# Reshaping a nanobody against a DUF86 domain-containing protein

The target was a DUF86 domain-containing protein from Lentisphaerota.

Target sequence: MNRDLDRIDHMLLSIEKILTITAVPYDEFMKSFEKQDAASLNFAILGEAAGRLSDEFRAGHPEIPWSSMIGMRNVLIHDYIKTDYRFIWEAAKKNLPSLKTELLKIRKSLS

Starting nanobody, numbered sequentially along the chain: QVQLQESGGGLVQPGGSLRLSCAASGTILPDSLLGWYRQAPGKERELVASISSWIGPYYAESVEGRFTISRDNVKNTLYLQMNSLKPEDTAMYYCRDNYRLSWGQGTQVTVSS

This is the structural model for those sequences.
Amino acid sequence: MNRDLDRIDHMLLSIEKILTITAVPYDEFMKSFEKQDAASLNFAILGEAAGRLSDEFRAGHPEIPWSSMIGMRNVLIHDYIKTDYRFIWEAAKKNLPSLKTELLKIRKSLS
Amino acid sequence: QVQLQESGGGLVQPGGSLRLSCAASGTILPDSLLGWYRQAPGKERELVASISSWIGPYYAESVEGRFTISRDNVKNTLYLQMNSLKPEDTAMYYCRDNYRLSWGQGTQVTVSS
């Protein structure tokens, strides 16, 4: 199995989990530490998988915001003081649908 | 390695304005998640604002409507325009490249009458 394909599949799985977790009203998400923690974990997994792809692979797909995803993982892992869950919610609602579309195109080109 | 250097801090009266600058030496990726953080005495460090080409801009609730983050891609400089300053905005302000985990040295903002 292609290791790049495996990493793209890990990213897609994490995105699907986040989209499912945030498929509730905003107020419900903001009151649920369980949904907040699950979404944050899956954003961190997303950034980790993006970081494990090679520099060459990432350079070949400049339409993907690799540095933003890796940066977000770094914030979630290294800034232990307070996570702003509005930021998590907005990233999920505003940015993940188009990212999923682009990753599915890349996945198709690898299979 | 990227070095970040903040400037523009100072003493200002309540209701005043300051503009912080963060100059980068080295290459910052266009889609890097850049942020301004602050730490007041006796308080936890907090994210104030962040921006990237993919996600931006975002503001902490305490500063939304008063602060504006921006980036000049040509000058490789990050800005924080701070309006309607309050005593609770008093803190050391840091910029950060969250992709490289690079910090600036900090610039002090003091809001008092």
């Amino acid at each position: 199995m292609n290791r790049d394909l495996d990493r793209i599949d890990h990213m897609l799985l994490s995105i699907e989990k986040i989209l499912t977790i945030t498929a509730v009203p905003y107020d419900e998400f903001m009151k649920s530490f369980e949904k907040q923690d699950a979404a944050s974990l899956n954003f961190a997994i997303l950034g980790e998988a993006a970081g494990r792809l090679s520099d060459e692979f990432r350079a070949g797909h400049p339409e993907i915001p690799w540095s933003s995803m890796i940066g977000m993982r770094n914030v979630l892992i290294h800034d232990y003081i307070k996570t702003d869950y509005r930021f998590i919610w907005e990233a999920a609602k505003k940015n993940l649908p188009s990212l999923k579309t682009e990753l599915l195109k890349i996945r198709k080109s690898l299979s | 390695q990227v070095q970040l250097q903040e400037s523009g801090g100072g003493l200002v009266q309540p209701g005043g304005s300051l503009r912080l600058s963060c100059a980068a030496s080295g290459t910052i990726l266009p889609d890097s998640l850049l942020g301004w953080y602050r730490q007041a005495p006796g308080k936890e460090r907090e994210l104030v604002a962040s921006i990237s080409s993919w996600i931006g801009p975002y503001y902490a609730e305490s500063v939304e409507g008063r602060f504006t983050i921006s980036r000049d891609n040509v000058k490789n400089t990050l800005y924080l325009q701070m309006n309607s300053l309050k005593p609770e905005d008093t803190a050391m302000y840091y910029c950060r490249d969250n992709y490289r985990l690079s910090w600036g040295q900090g610039t002090q903002v003091t809001v008092s009458s």

All structures and binding effects here were computed, and experiments might show something different.

## L29D, I55L and L101G

The first candidate combined L29D, I55L and L101G, and was predicted to bind far worse than the starting design. The nanobody's Leu29, Ile55 and Leu101 had rested against the target's Ser67, Phe87, and Asn74 with His78, respectively. No reliable binding pose emerged afterward, so the loss could not be traced to one replacement.

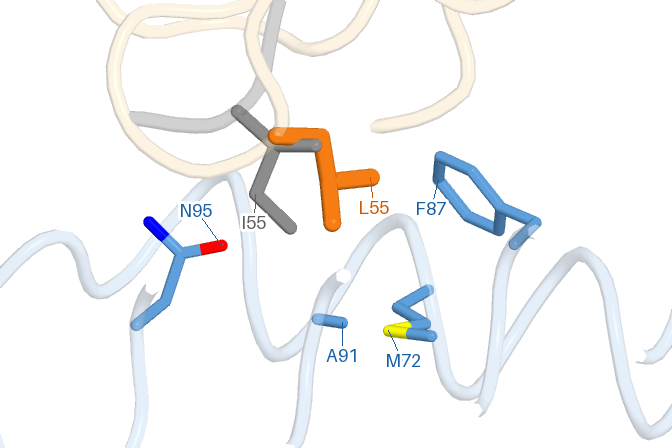
I55L near target Met72, Phe87, Ala91 and Asn95, laid onto the earlier pose, with the old side chain gray, the new one orange and target residues blue. Dashes in these pictures mark polar contacts in a single prediction; only those that persist from model to model count as bonds in the text.

## L33M and R96Y

Together, L33M and R96Y were expected to reduce affinity. In CDR1, methionine lay against the target's Gly71 and Val75, where leucine had met Phe87. In CDR3, neutral tyrosine could not keep arginine's salt bridge to the target's Asp79 and found no lasting partner. The nanobody also shifted, and either replacement may have contributed.

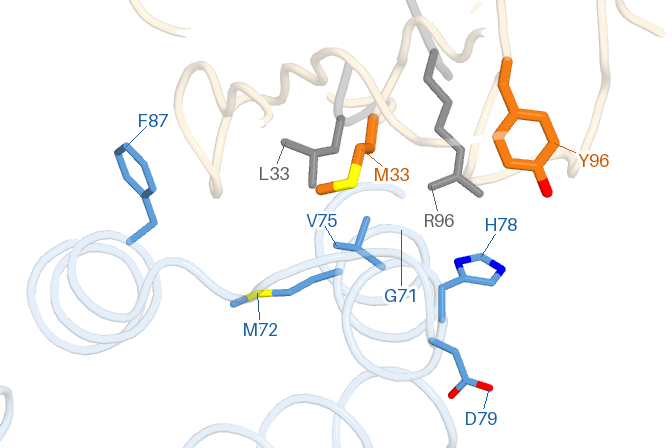
L33M and R96Y with target Gly71, Val75, Asp79 and Phe87.

## S50D, Y59A and R96G

Combining S50D, Y59A and R96G brought a large predicted loss, with no dependable pose. Ser50 had only grazed the target's Phe87, and Tyr59 had bonded to the target's Arg86 through its backbone. Glycine at 96 removed the charge that paired with target Asp79, while aspartate at 50 may have been unwelcome near a hydrophobic ring.

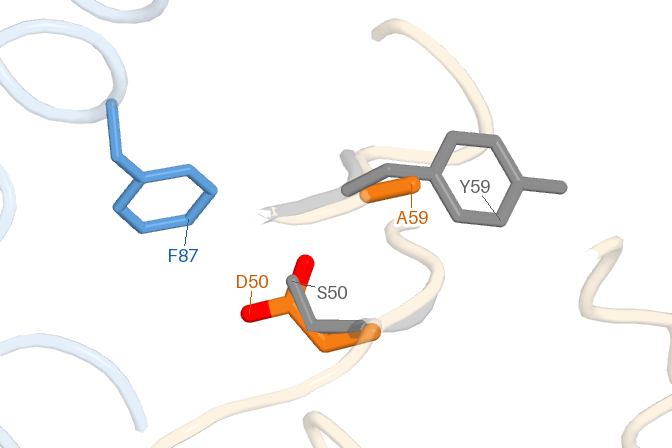
S50D and Y59A near target Phe87, laid onto the earlier pose.

## D31Y and Y99L

The candidate with D31Y and Y99L was far inferior by the score and could not be placed with confidence. The nanobody's Asp31 had sat against target Pro65 and hydrogen-bonded along Trp66, Ser67 and Ser68, while its Tyr99 covered target Ser67 and Ile70. Both replacements altered the same patch, so their effects could not be separated.

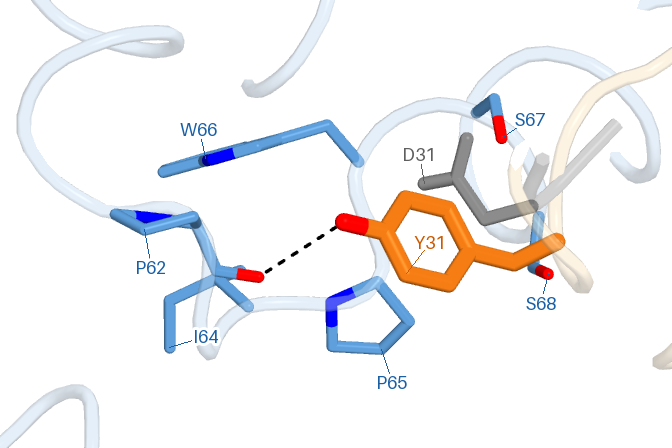
D31Y beside target Pro65, Trp66, Ser67 and Ser68.

## N98L and L101F

The CDR3 pair N98L and L101F was computed to be strongly unfavorable. Asn98 had nestled against the target's Gly71 and Val75, its backbone bonded to Asn74, and Leu101 had touched target Asn74 and His78. The new pose was uncertain, but extra hydrophobic surface evidently did not guarantee a better fit on this helix.

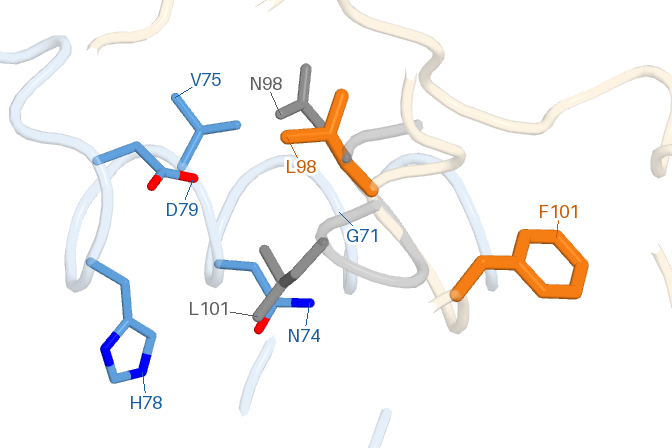
N98L and L101F with target Gly71, Asn74, Val75 and His78.

## D31L and Y58F

With D31L and Y58F, the nanobody was predicted to bind much worse, and its position was unresolved. Leucine lacked the carboxylate that Asp31 had offered the target around Ser67. Phenylalanine kept the ring that had lain on target Arg86 and Phe87, but lacked a hydroxyl to bond with Asp84. Either loss of polarity could have mattered.

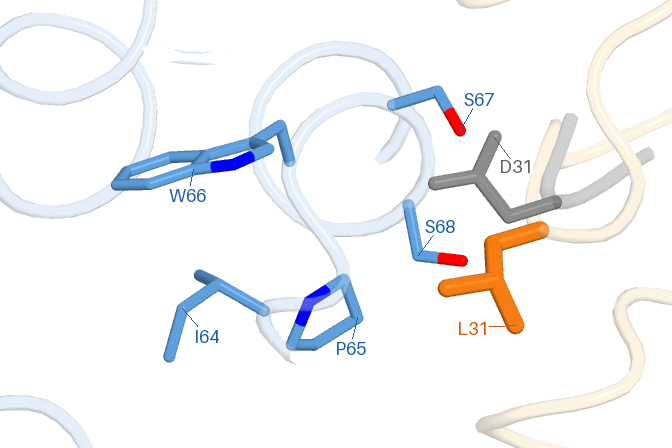
D31L next to target Pro65, Trp66, Ser67 and Ser68.

## L33D and R96K

A large predicted loss followed L33D and R96K, and no trustworthy pose was found. Aspartate put a charge where leucine had met the target's Phe87, plausibly a costly exchange. Lysine stayed positive, but its shorter reach may not have reproduced arginine's pairing with target Asp79.

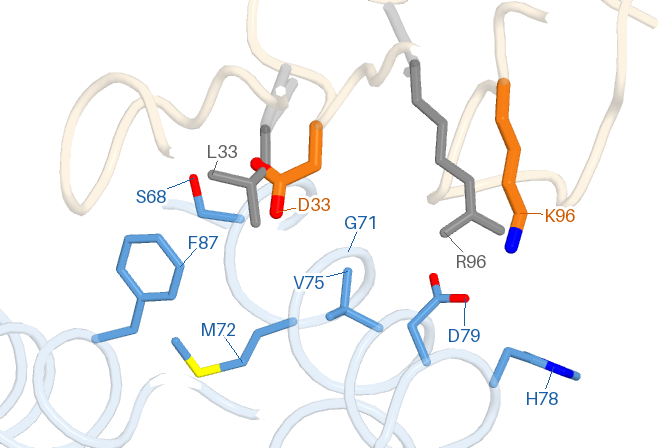
L33D and R96K among target Met72, Val75, Asp79 and Phe87.

## Y59K

On its own, Y59K left predicted affinity essentially unchanged, and the starting design remained the best so far. Lysine made the same backbone hydrogen bond to the target's Arg86 as tyrosine had. A main-chain contact can survive a very different side chain, which probably explained the tolerance.

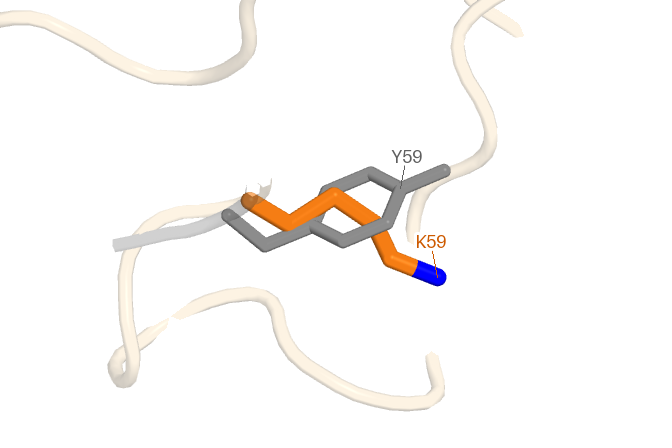
Y59K, with no target residue close enough to be drawn.

## I55L

The single replacement I55L was expected to enhance affinity and became the best design so far. Isoleucine at this CDR2 position had touched the target's Phe87, whereas leucine also reached Met72, Ala91 and Asn95. Branching one carbon farther from the backbone seemed to suit this largely hydrophobic patch. The nanobody's Leu33 also gained contact with target Met72, and its Tyr37 with target Ile81.

The first candidate had contained I55L too, so its loss probably came from the accompanying replacements.

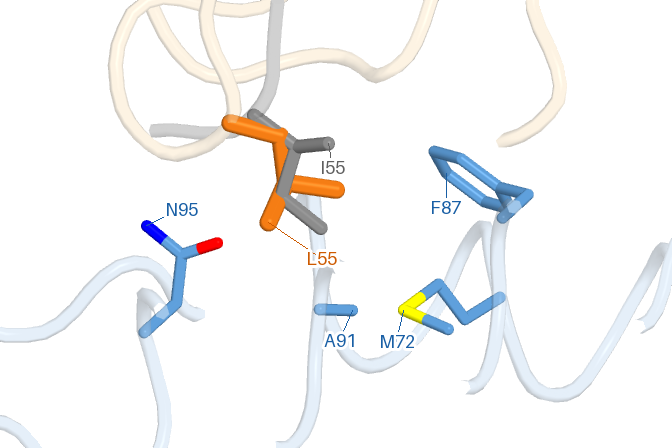
I55L with target Met72, Phe87, Ala91 and Asn95.

## Y58K and L101M

Adding Y58K and L101M gave a predicted gain, and both were carried forward with Leu55. Tyr58 had spread across the target's Asp84, Arg86, Phe87 and Glu90. Lysine gave up tyrosine's hydrogen bonds but stayed against Phe87 and formed a salt bridge with Glu90. Methionine at 101 kept leucine's contacts with target Asn74 and His78.

The new charge pair may have helped, although neither replacement was tested alone. The gain came even though the nanobody's Leu33 and Leu55 lost touch with target Phe87.

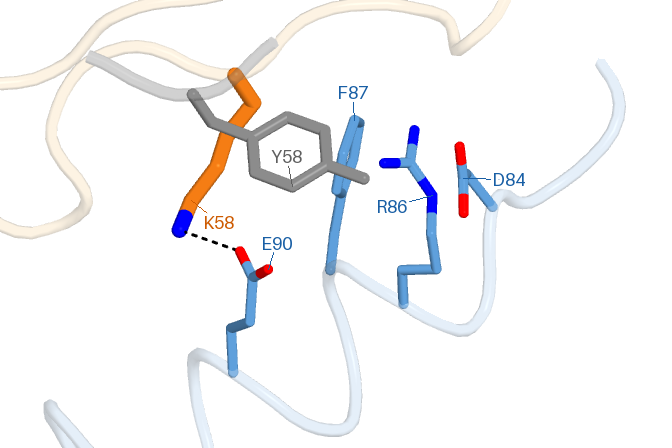
Y58K with target Asp84, Arg86, Phe87 and Glu90.

## L29M, D31R and Y59V

The trio L29M, D31R and Y59V was far inferior by the score to the best design so far, and yielded no credible pose. Leu29 had leaned on target Ser67, and Tyr59 had reached target Arg86 through its backbone. Suspicion fell mainly on D31R, which put a long, positive side chain in aspartate's close-fitting site, but it was not isolated.

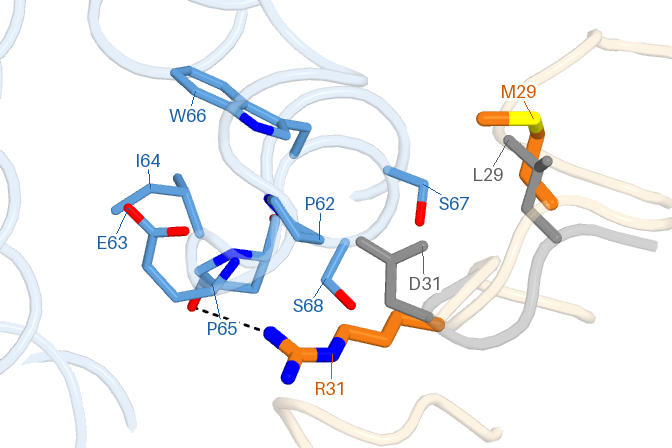
D31R and L29M near target Pro65, Trp66, Ser67 and Ser68.

## L29D and Y99F

Pairing L29D with Y99F was expected to reduce affinity sharply. Asp29 added a hydrogen bond to the target's Ser67, while the nanobody's Asp31 lost bonds to target Trp66 and Ser67. Phe99 retained tyrosine's contacts with target Ser67, Ile70 and Asn74. These changes did not clearly account for so large a drop.

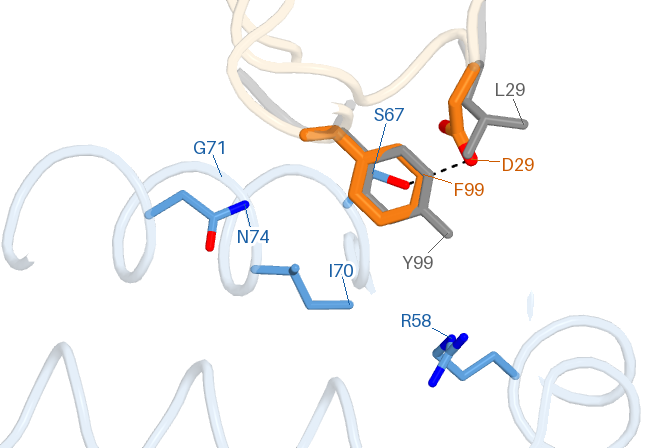
Y99F and L29D with target Ser67, Ile70 and Asn74.

## W54Y

W54Y, in CDR2, was computed to be highly unfavorable. Tryptophan had lain against the target's Pro65, Ser68, Met69, Asn95, Leu96 and Leu99. Tyrosine added a hydrogen bond to the Asn95 backbone but no longer reached Met69, Leu96 or Leu99, and the nanobody's Leu55 slipped off Asn95. The larger indole ring apparently filled a hydrophobic pocket, and a new polar bond did not compensate for leaving it.

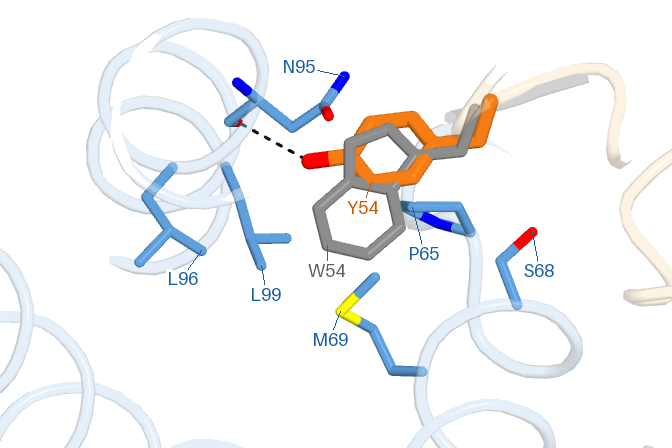
W54Y with target Pro65, Ser68, Met69, Asn95, Leu96 and Leu99.

## L29D

Alone, L29D was computed to be roughly neutral and was not kept. Aspartate touched the target's Ser67 as leucine had and added a hydrogen bond, while the nanobody's Asp31 again lost bonds to target Trp66 and Ser67. The trade appeared to be even. This pointed to Y99F, alone or together with L29D, as the source of that pair's large loss.

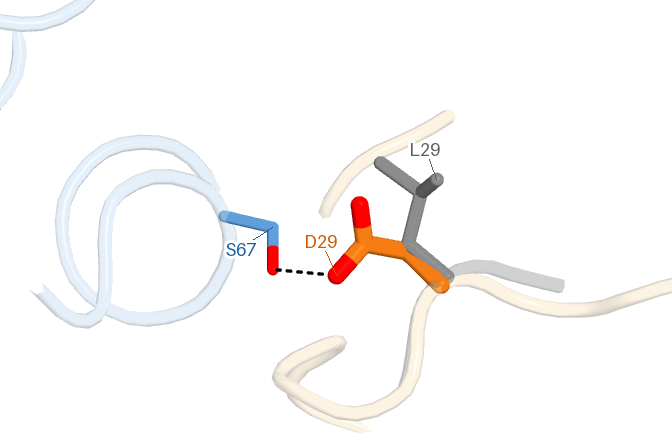
L29D beside target Ser67.

## S32Y, S52Q and N98T

The candidate carrying S32Y, S52Q and N98T was predicted to bind far worse. Tyr32 reached the target's Ser67 and Ile70, where serine had made little contact. Gln52 bonded to the backbone of target Ser68 and spread over Gly71, Met72 and Val75. However, Thr98 lost asparagine's hold on that helix, the pose moved, and Asp31 left target Pro65. The larger side chains may have displaced the nanobody.

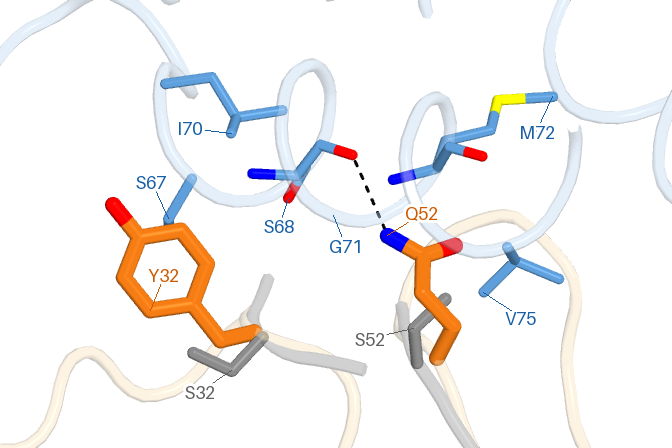
S52Q and S32Y near target Ser67, Ser68, Ile70 and Met72, with the old binder laid onto the new pose.

## L33S

L33S produced a large predicted loss. Leucine had rested on the target's Met72, while the smaller serine touched Gly71 instead. The nanobody shifted, and its Asp31 lost contacts with target Pro65, Trp66 and Ser67. Since the methionine candidate had also moved, leucine's shape, as well as its hydrophobicity, probably helped to seat the binder.

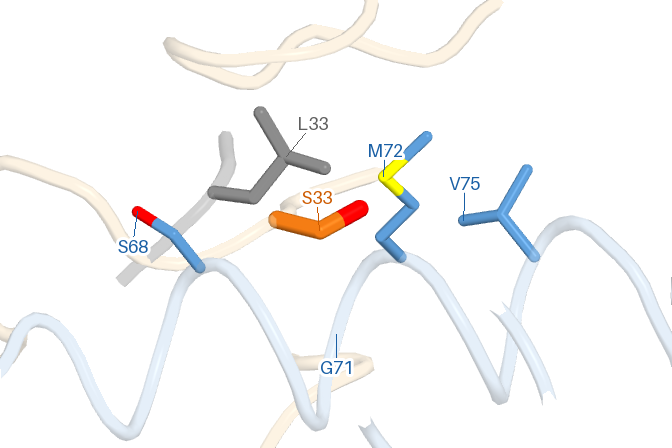
L33S with target Ser68, Gly71, Met72 and Val75.

## N98Q

Lengthening a side chain by one carbon with N98Q was expected to reduce affinity greatly, and left no convincing pose. Asparagine had fitted against the target's Gly71 and Val75 while its backbone bonded to Asn74. Glutamine offered the same amide, so geometry was the likely problem. The losses in candidates with leucine or threonine here also fitted a need for asparagine's particular shape.

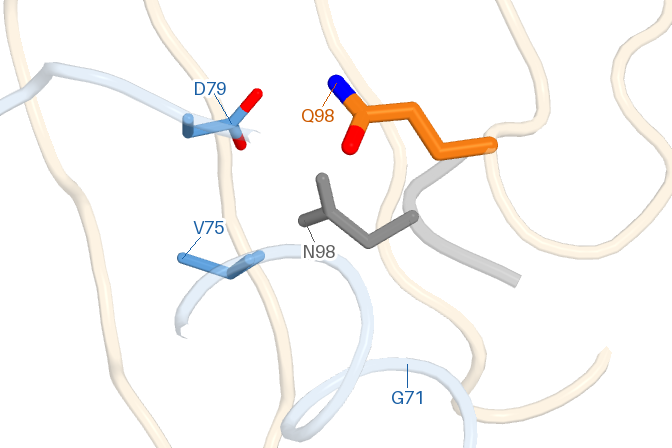
N98Q near target Gly71, Val75 and Asp79.

## L29D, P30K and K58H

The combination of L29D, P30K and K58H was superior by the score and became the best design so far. Asp29 hydrogen-bonded to the target's Ser67, and Lys30 reached the backbone of target Pro62, where proline had lacked a steady contact. Asp31 again lost bonds to target Trp66 and Ser67, but its backbone and that of Ser32 now bonded to Ser67.

His58 exchanged lysine's salt bridge with target Glu90 for a hydrogen bond to Asp84 and contact with Arg86 alongside Phe87. The nanobody's Leu55 also returned to Phe87. Because L29D had been neutral alone, the gain probably involved P30K, K58H or their interplay with it.

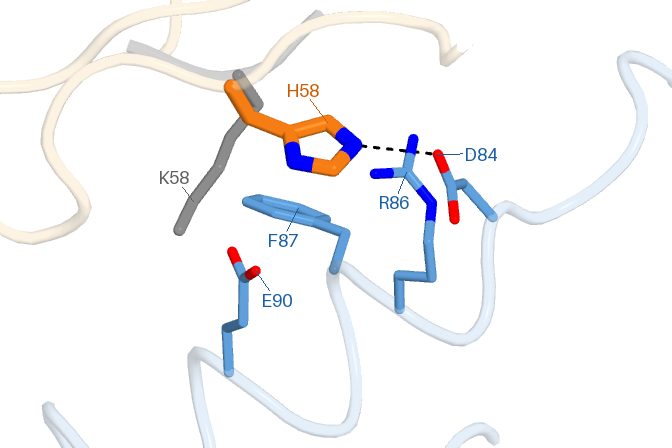
K58H with target Asp84, Arg86, Phe87 and Glu90.

## Y59E and Y99N

Y59E with Y99N made no appreciable predicted difference and was not adopted. Glu59 preserved the backbone bond to the target's Arg86. Asn99 lost tyrosine's contact with target Ile70, but kept the bond to Asn74 and added one to the Ser67 backbone. The nanobody's Lys30 also let go of target Pro62. A ring at 99 thus seemed dispensable in this setting, and polarity may have mattered more.

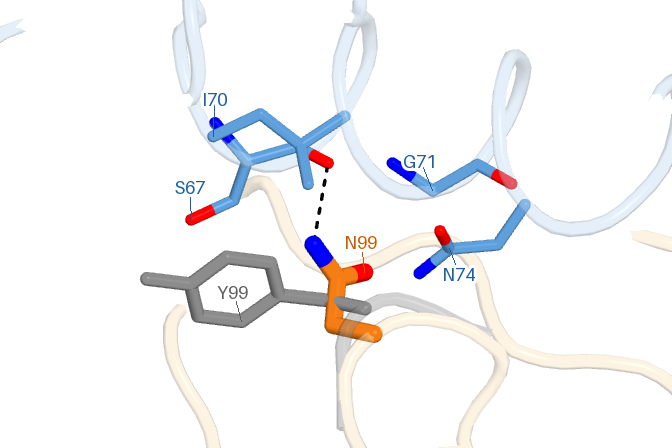
Y99N with target Ser67, Ile70 and Asn74.

## The final design

The best design overall carried L29D, P30K, I55L, Y58H and L101M relative to the start. It was predicted to bind far better than the starting nanobody, with a confidently modelled interface.

Final sequence: QVQLQESGGGLVQPGGSLRLSCAASGTIDKDSLLGWYRQAPGKERELVASISSWLGPHYAESVEGRFTISRDNVKNTLYLQMNSLKPEDTAMYYCRDNYRMSWGQGTQVTVSS

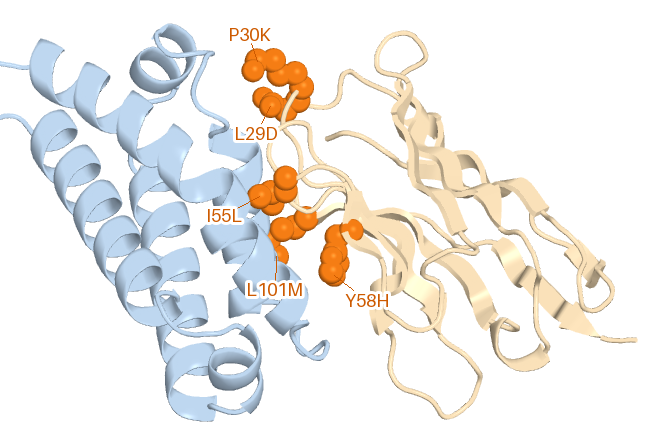
The whole final complex, with the target pale blue, the binder pale orange and side chains that differ from the start as orange spheres.

## What this target wants from a binder

The predictions favored a closely fitted hydrophobic center. On the nanobody, that meant tryptophan at 54 reaching the target's Met69, Leu96 and Leu99, leucine at 55 against Phe87, Ala91 and Asn95, and leucine at 33 on Met72. Asparagine at 98, lying on target Gly71 and Val75, appeared just as particular.

Around that center, they favored polar partners. Every candidate that replaced the nanobody's Asp31, beside target Pro65 to Ser68, or its Arg96, paired with target Asp79, was predicted to bind worse, though always with other replacements present. Lysine and histidine at 58 each featured in a predicted gain, bonding to an acidic target residue while touching Phe87. Position 59 worked through its backbone and accepted either charge, 29 accepted leucine or aspartate, and 101 accepted leucine or methionine.

The clearest predicted penalties came from shrinking Trp54, putting serine at 33 and lengthening Asn98. Nonpolar replacements at 99 and added bulk at 32 and 52 also warranted caution, though they were tried only in combinations.